Interviewer: The target is peptidase M15A from Synergistota: MPINDIRLSPHFKLKEFQCRCCGTVKIHPMLLEALERLRELWGNPIVITSGYRCANHNREVGGAKESRHMKGFAVDVVCIASEQARVSKLAREAGFDQAIPYGVRNFIHLGVWPKD

The starting antibody Fv, numbered sequentially along each chain, is: VH: EVQLQESGPSLVKPSQTLSLTCSVTGDSITSDYWSWIRKFPGNKLEYMGYINKNGGTRYHPSLKSRISITRDTSKNQYYLQLNSVTTEDTATYYCASKDLDVWGAGTTVTVSS VL: DIVLTQSPATLSVTPGDSVSLSCRASQSDIKLLHWYQQKSHESPRLLIKYVKLRMSGIPSRFSGSGSGTDFTLSINSVETEDFGMYFCQQDEMNPPTFGGGTKLEIK

This is the structural model for those sequences.
């Protein structure tokens, strides 16, 4: 049986957020809600290239010590350079407080910061 | 503008260490992740591992006991060492950017007595 | 490891034919699947990322499709420069793995 083959919401399964090295997963509900709102606003499928990162994987990819990916508060999603400005704006409307475009690499880093 | 070029010996004897150099131009090796890939006779490709922006590494599990990827930031080079080689390590070795969108020309290494 | 199985192993065609190259994954819901071309005496060239995203400079006759376990690289109206090897590669789970390749050759 595939691990994390569980539908969380209309457009996302849990496995889409799992750590690519070990399959462990964390996802905060605020992140999932923001992603669903972004999916509706943008109207295109969202492809996650990086979700949760365990401590080992975060170190191996050179991630920040306090990376939101390690907390289940961030995703990197595919976005071609020409759409990144528009998608960043839509992401902030959807509830992300962090939207960092990576033009030539064709992705955007999206983060939330739960207060509670 | 990023370019990669492999260099090293074309012939290595069994049980010796295979050592290769990748020279990078057009970007600093501390700004990206850099990979080694090999292609066996018969067109089988294997991702061997990478070195990240901070010098950390990740290796293919089957190679973990024999492989080392290192770098010299002052020379803008990174290196592959593969210990205790056998004839099954005969392959064309490529260096590449992490996203595998820029590849070196490749260097063929034959392991033979 | 995720195993990628490419078929057919060899595909013989005449320039102008349209072809489809298959890649099947051992795990479902793969989204980080990429396609490479390798011509004789050259290094691999990235054609398609993320199933469908054609890289800059790649002719529009190349397209990618598929989902789940089944993925396809399509070449509409093959040209003489297209002959060579084609590989799929997954980046969904470590380690990254490649398919065994399809050789596209002149009939």
């Amino acid at each position: 049986m595939p691990i994390n083959d569980i539908r969380l919401s209309p457009h996302f399964k849990l496995k889409e957020f799992q750590c690519r090295c070990c399959g462990t997963v964390k996802i905060h509900p605020m992140l999932l809600e923001a992603l669903e709102r972004l999916r509706e606003l943008w109207g295109n499928p969202i492809v996650i290239t990086s979700g949760y990162r365990c401590a080992n994987h975060n170190r191996e990819v050179g991630g920040a010590k306090e990376s939101r990916h390690m907390k289940g508060f961030a995703v990197d999603v595919v976005c071609i350079a020409s759409e990144q400005a528009r998608v960043s704006k839509l992401a902030r409307e959807a509830g992300f407080d962090q939207a960092i475009p990576y033009g030539v690499r064709n992705f955007i880093h999206l983060g939330v910061w739960p207060k509670d | 503008e990023v370019q990669l070029q492999e260099s090293g010996p074309s012939l290595v004897k069994p049980s010796q260490t295979l050592s290769l150099t990748c020279s990078v131009t057009g970007d600093s090796i501390t700004s990206d992740y850099w990979s080694w890939i090999r292609k066996f006779p018969g067109n089988k490709l294997e991702y061997m591992g990478y070195i990240n922006k901070n010098g950390g590494t990740r290796y293919h599990p089957s190679l973990k006991s024999r492989i080392s990827i290192t770098r010299d930031t002052s020379k803008n080079q990174y290196y592959l060492q593969l210990n205790s080689v056998t004839t099954e390590d005969t392959a064309t070795y490529y260096c590449a950017s992490k996203d595998l969108d820029v590849w070196g020309a490749g260097t063929t290494v034959t392991v033979s007595s | 490891d995720i195993v990628l199985t490419q078929s057919p192993a060899t595909l013989s065609v005449t320039p102008g034919d349209s072809v489809s190259l298959s890649c099947r994954a051992s795990q479902s819901d793969i989204k980080l699947l990429h396609w490479y071309q390798q011509k004789s005496h050259e290094s691999p060239r990235l054609l398609i990322k993320y199933v469908k995203l054609r890289m800059s400079g790649i002719p529009s006759r190349f397209s990618g499709s598929g989902s789940g376990t089944d993925f396809t690289l399509s070449i509409n109206s093959v040209e003489t420069e297209d002959f060579g090897m084609y590989f799929c590669q997954q980046d969904e789970m470590n380690p990254p793995t490649f398919g065994g390749g399809t050789k596209l050759e002149i009939k």

Designer: Every structure and binding outcome here is computed, and none comes from measurement.

Interviewer: Take H:Y33L/H:N52G, where H: and L: mark the heavy and light chains and target residues have no prefix. H:Y33 rests on V61 and hydrogen-bonds to its backbone. H:N52 touches E60 and V61 and bonds to the R59 and E60 backbones. Is the mutant predicted to attach better?

Designer: Yes, far better in the prediction, and it becomes the incumbent. H:L33 still covers V61, while H:G52 only grazes E60. H:K53 gains hydrogen bonds to the E60 and V61 backbones, and H:Y50 switches its bond from E60's backbone to its side chain. Smaller residues may let the loop settle closer, though neither mutation can be credited alone.

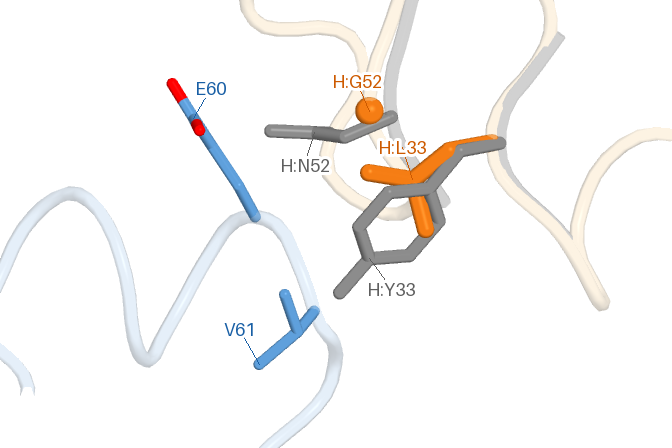
H:Y33L/H:N52G near E60 and V61, with the old binder laid onto the new pose, old side chains gray, new ones orange and target residues blue. Dashes in these pictures mark polar contacts in a single prediction; the discussion ignores those that don't recur across predictions.

Interviewer: H:N54 lies against R59, and L:L32 against R20 and T49. Does H:N54R/L:L32W strengthen or weaken the modelled complex?

Designer: It weakens the modelled complex greatly. Both keep those contacts and new backbone hydrogen bonds appear, but H:Y50 loses its hold on E60 and H:R58 stops pressing against it. Arginine beside the positive R59 may be unfavorable, or the added bulk may shift the fit.

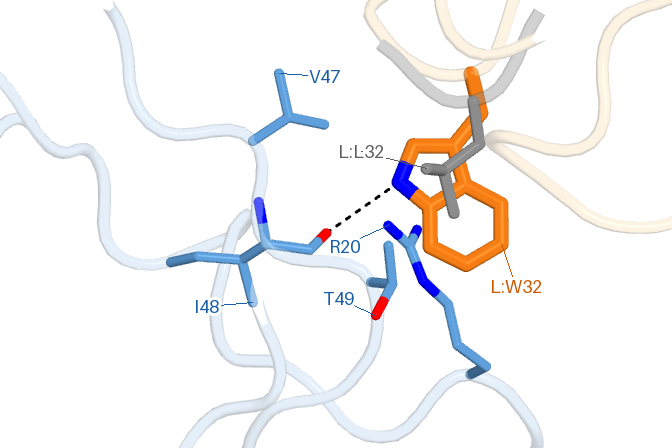
L:L32W with R20, V47, I48 and T49.

Interviewer: Assume L:L32M/L:M93E is introduced, where L:L32 touches R20 and T49, and L:M93 touches Q18 and R20. Is binding predicted to drop?

Designer: Yes, it is predicted to drop. L:M32 keeps the same partners, but L:E93 has no lasting contact, and L:N94 loses its backbone bond with R20. Glutamate might seem a natural partner for arginine, yet this position probably needs nonpolar contact with it.

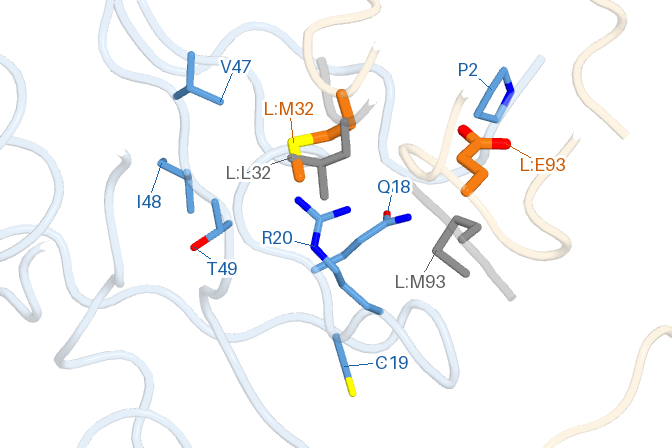
L:L32M/L:M93E with target residues including Q18, R20 and T49.

Interviewer: H:K53 bonds to the E60 and V61 backbones and touches V61 and G62. L:N94 bonds to R20's backbone and touches C21. Is H:K53P/L:N94L a stronger predicted binder than the incumbent?

Designer: No, it is predicted to be about equivalent, so the incumbent stays. Proline, having no backbone NH, loses the hydrogen bonds but still meets V61 and G62. L:L94 keeps the R20 bond, which uses only backbone atoms, and adds packing there. Gains and losses may cancel.

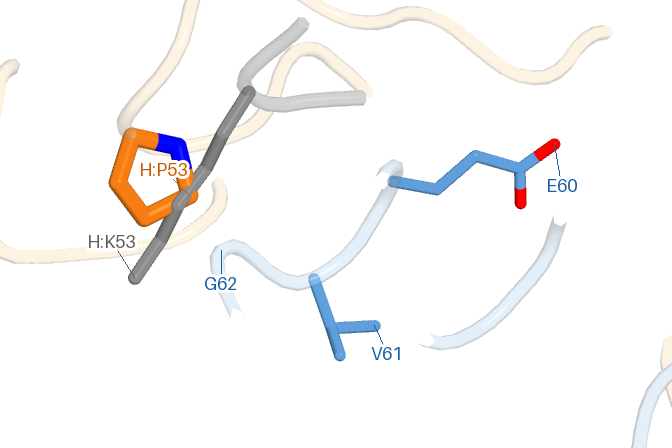
H:K53P with E60, V61 and G62.

Interviewer: H:N54W alone replaces the asparagine resting on R59. Is its computed effect on affinity enhancing, neutral or detrimental?

Designer: Strongly detrimental, as computed. Tryptophan reaches R59 and G62, but H:K53 loses its V61 hydrogen bond and sits near the like-charged R105. Together with the earlier arginine mutant, this suggests that large residues here disturb the loop.

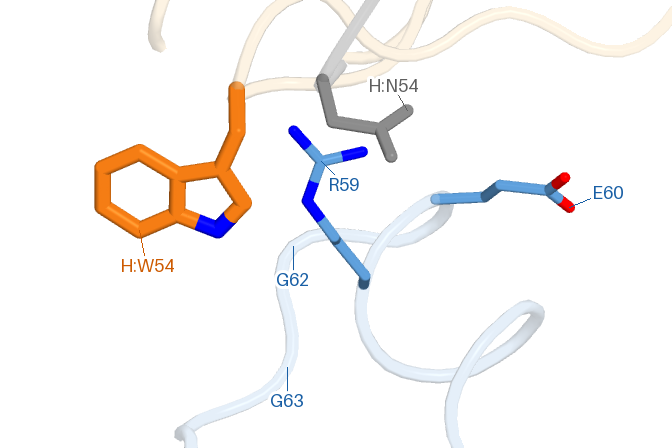
H:N54W with R59, E60, G62 and G63.

Interviewer: H:K53R/L:L53I changes the lysine lying along E60, V61 and G62, and a leucine that just brushes I80 and N106. Pick the word for its predicted binding: stronger or weaker?

Designer: Weaker, by a large predicted margin. L:I53 settles against V78 and I80. H:R53 keeps the hydrogen bonds but leaves G62 and approaches R105. Repulsion is a plausible cause, although the isoleucine could also contribute.

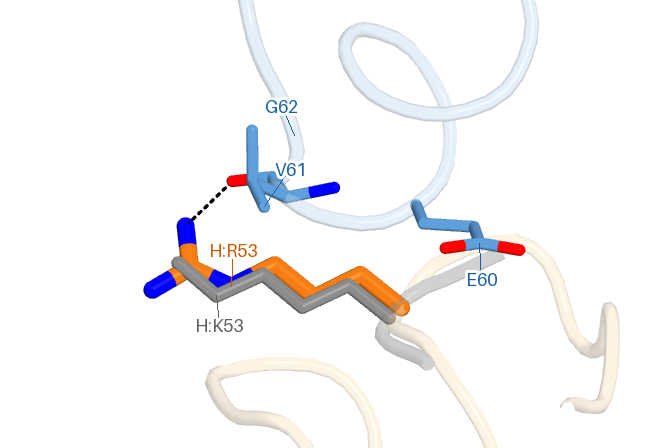
H:K53R with E60, V61 and G62.

Interviewer: H:L33 sits on V61. After H:L33I, is the binder expected to attach better?

Designer: No, it is expected to attach about as before, and leucine stays. Isoleucine keeps V61 and also touches E60, so either of these medium-sized hydrophobic residues seems to serve.

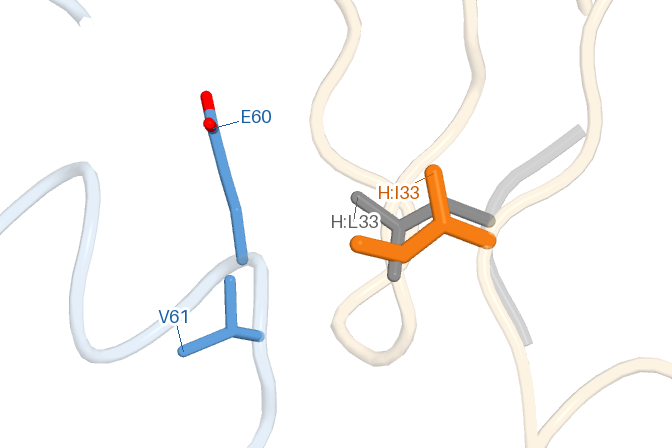
H:L33I with E60 and V61.

Interviewer: H:L33E/L:L53Y replaces that same leucine on V61 and the one skimming I80 and N106. Does it strengthen or weaken the predicted complex?

Designer: It weakens the predicted complex severely. H:E33 remains on V61 and L:Y53 meets V78, but H:Y50 loses its packing against E60 and H:K53 its bond to V61. A carboxylate against valine, next to the negative E60, is probably costly, though the tyrosine's share is unknown.

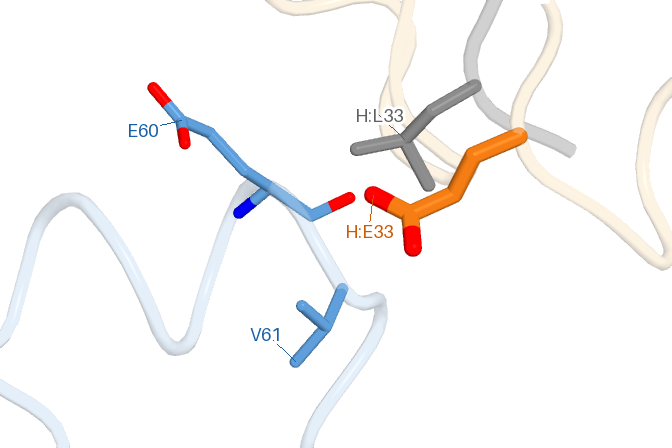
H:L33E with E60 and V61.

Interviewer: Suppose L:M93L replaces the methionine touching Q18 and R20. Is binding predicted to drop?

Designer: No, it's predicted to rise, and this mutant becomes the incumbent. L:L93 touches only R20, while L:Y50 picks up V47 and L:D29 slips off K15. These contacts don't clearly explain the gain. Perhaps leucine, being less flexible, gives up less freedom when it lies against the arginine.

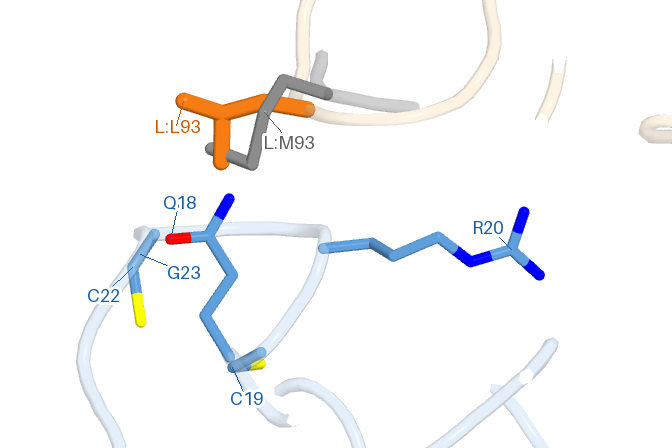
L:M93L with Q18, C19, R20, C22 and G23.

Interviewer: Neither H:D32 nor L:K52 consistently touches the target in the incumbent. Is H:D32N/L:K52S a stronger binder in the model?

Designer: No, it is modelled as roughly equivalent and is not kept. Neither replacement engages the target, which may be why removing these charges matters little.

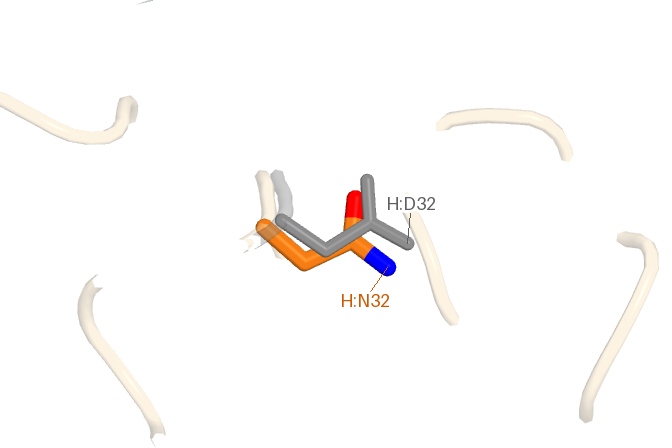
H:D32N, with no target residue close enough to draw.

Interviewer: L:Y50 spans V47, T49 and V78, and L:L93 rests on R20. How would you classify the predicted effect of L:Y50I/L:L93D on affinity?

Designer: Highly detrimental, the prediction says. L:I50 reaches only V78, and L:D93 has no stable partner. L:L32 leaves R20, while L:N94 leaves C21 and trades its backbone-to-backbone bond with R20 for another hydrogen bond. Aspartate seems to repeat glutamate's trouble, and losing the broad aromatic ring may add to it.

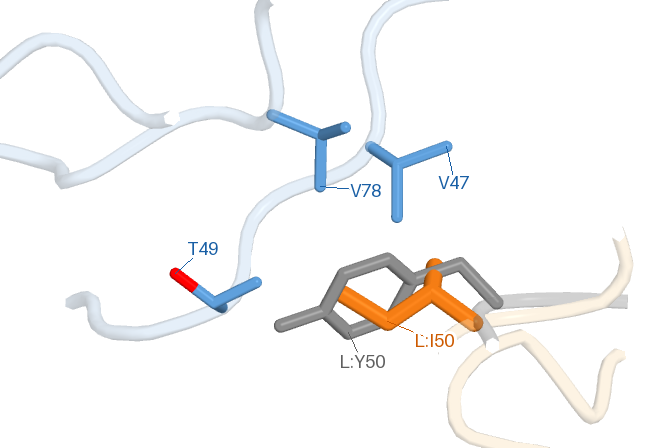
L:Y50I with V47, T49 and V78.

Interviewer: L:R54S replaces an arginine with no persistent target contact. Is predicted binding stronger or weaker?

Designer: Neither, it is predicted to be about equal, and the incumbent stands. Serine makes no lasting contact either, so the position appears to lie outside the interface.

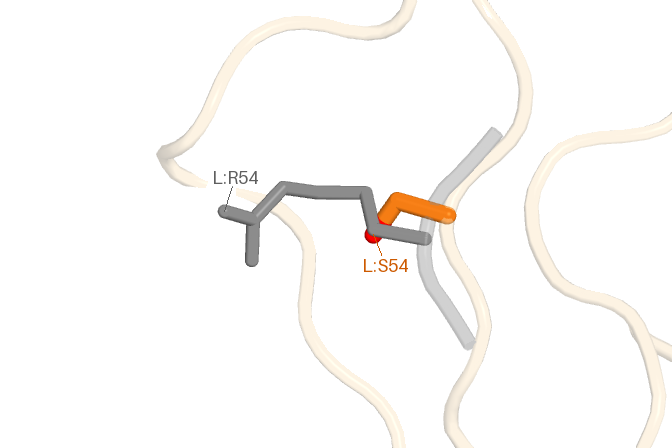
L:R54S, with no target residue near enough to show.

Interviewer: L:D29 forms a salt bridge with K13 but sits near the negative D5, and L:L93 lies on R20. Does L:D29Y/L:L93V attach better in the model?

Designer: No, the model has it attaching far less well. L:Y29 touches K13, K15 and E16 and hydrogen-bonds to E16 and the backbone of target H11, but the salt bridge is gone. L:V93 loses R20, and L:N94 loses both its R20 bond and its C21 contact. Valine may be too short, although the two mutations' effects can't be separated.

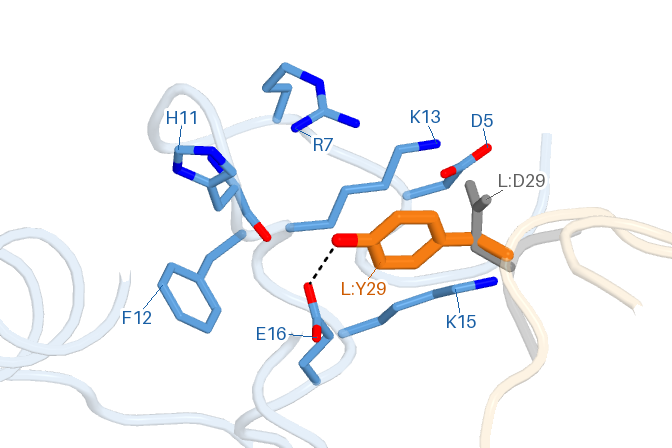
L:D29Y with target residues including D5, H11, K13, K15 and E16.

Interviewer: H:T57 hardly reaches E60, while L:D91 holds R20 through a salt bridge and a backbone hydrogen bond. Does H:T57E/L:D91S strengthen or weaken the computed complex?

Designer: It strengthens the computed complex and becomes the incumbent. H:E57 has no regular contact and L:S91 only skims R20, but L:E92 gains a backbone bond to that arginine. H:L33 and H:N54 also close on E60. Possibly L:E92 satisfies R20 without a second acid beside it, but either mutation could be responsible.

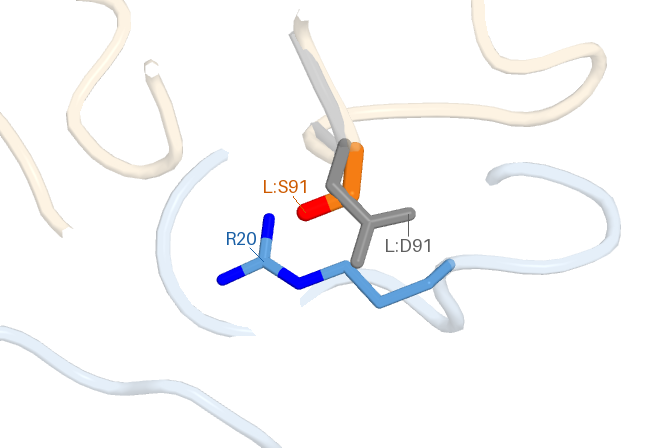
L:D91S with R20.

Interviewer: Assume H:G52I/L:S28G is introduced. H:G52 grazes E60, and the backbone of L:S28 bonds to K15. Is binding predicted to drop?

Designer: Yes, it is predicted to drop sharply. The mutant can't be placed reliably on the target, so there are no new contacts to interpret. Isoleucine might crowd E60, and glycine might loosen the light-chain loop.

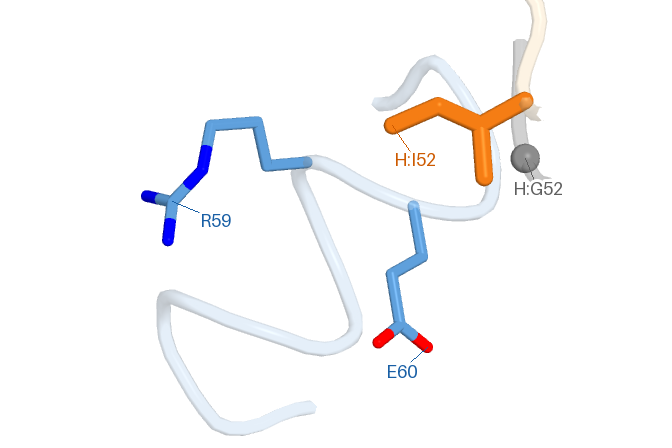
H:G52I with R59 and E60.

Interviewer: L:S91 skims R20, and L:E92 holds it with a backbone bond and a salt bridge. Is L:S91G/L:E92G a stronger predicted binder than the incumbent?

Designer: No, it is predicted to be much weaker. The glycines make only glancing contact, both L:E92 interactions vanish, and R20 ends up near the positive H:K98. The arginine probably needs an acidic partner here, and adjacent glycines may also make the loop too flexible.

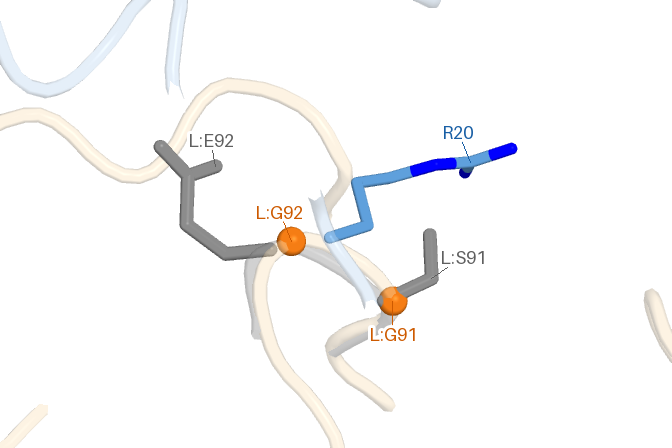
L:S91G/L:E92G with R20.

Interviewer: Which design comes out best overall?

Designer: The one carrying H:Y33L/H:N52G/H:T57E/L:D91S/L:M93L, which has a confidently modelled interface and is predicted to bind far better than the start.

Its sequence is: VH: EVQLQESGPSLVKPSQTLSLTCSVTGDSITSDLWSWIRKFPGNKLEYMGYIGKNGGERYHPSLKSRISITRDTSKNQYYLQLNSVTTEDTATYYCASKDLDVWGAGTTVTVSS VL: DIVLTQSPATLSVTPGDSVSLSCRASQSDIKLLHWYQQKSHESPRLLIKYVKLRMSGIPSRFSGSGSGTDFTLSINSVETEDFGMYFCQQSELNPPTFGGGTKLEIK

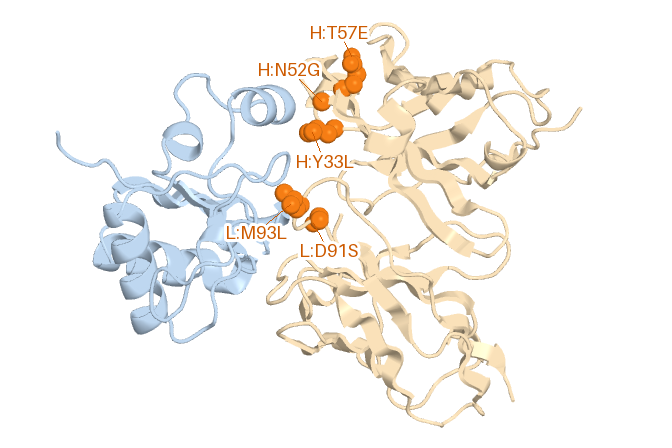
The whole final complex, with the target pale blue, the binder pale orange and side chains that differ from the start as orange spheres.

Interviewer: What does this target want from a binder?

Designer: The predictions favor a close fit at two main sites, though paired mutations leave many individual preferences tentative. Along R59 to G62, they favor leucine or isoleucine at H:33, glycine at H:52 and a modest side chain such as asparagine at H:54. H:Y50 and H:R58 hold E60 through a hydrogen bond and a salt bridge, while H:K53 bonds to its backbone.

Around R20, they favor leucines at L:32 and L:93 for packing, an acid at L:92 and a backbone bond from L:94, with serine sufficient at L:91. Nearby, they support keeping the ring of L:Y50 over T49 and V78, and the charge pairs of L:D29 with K13 and L:K31 with E16.

They argue against bulk at H:52 or H:54, arginine at H:53, an acid at H:33, acidic or short residues at L:93, and paired glycines at L:91 and L:92. Added contacts elsewhere tend not to improve predicted binding when the hold on E60 or R20 slips.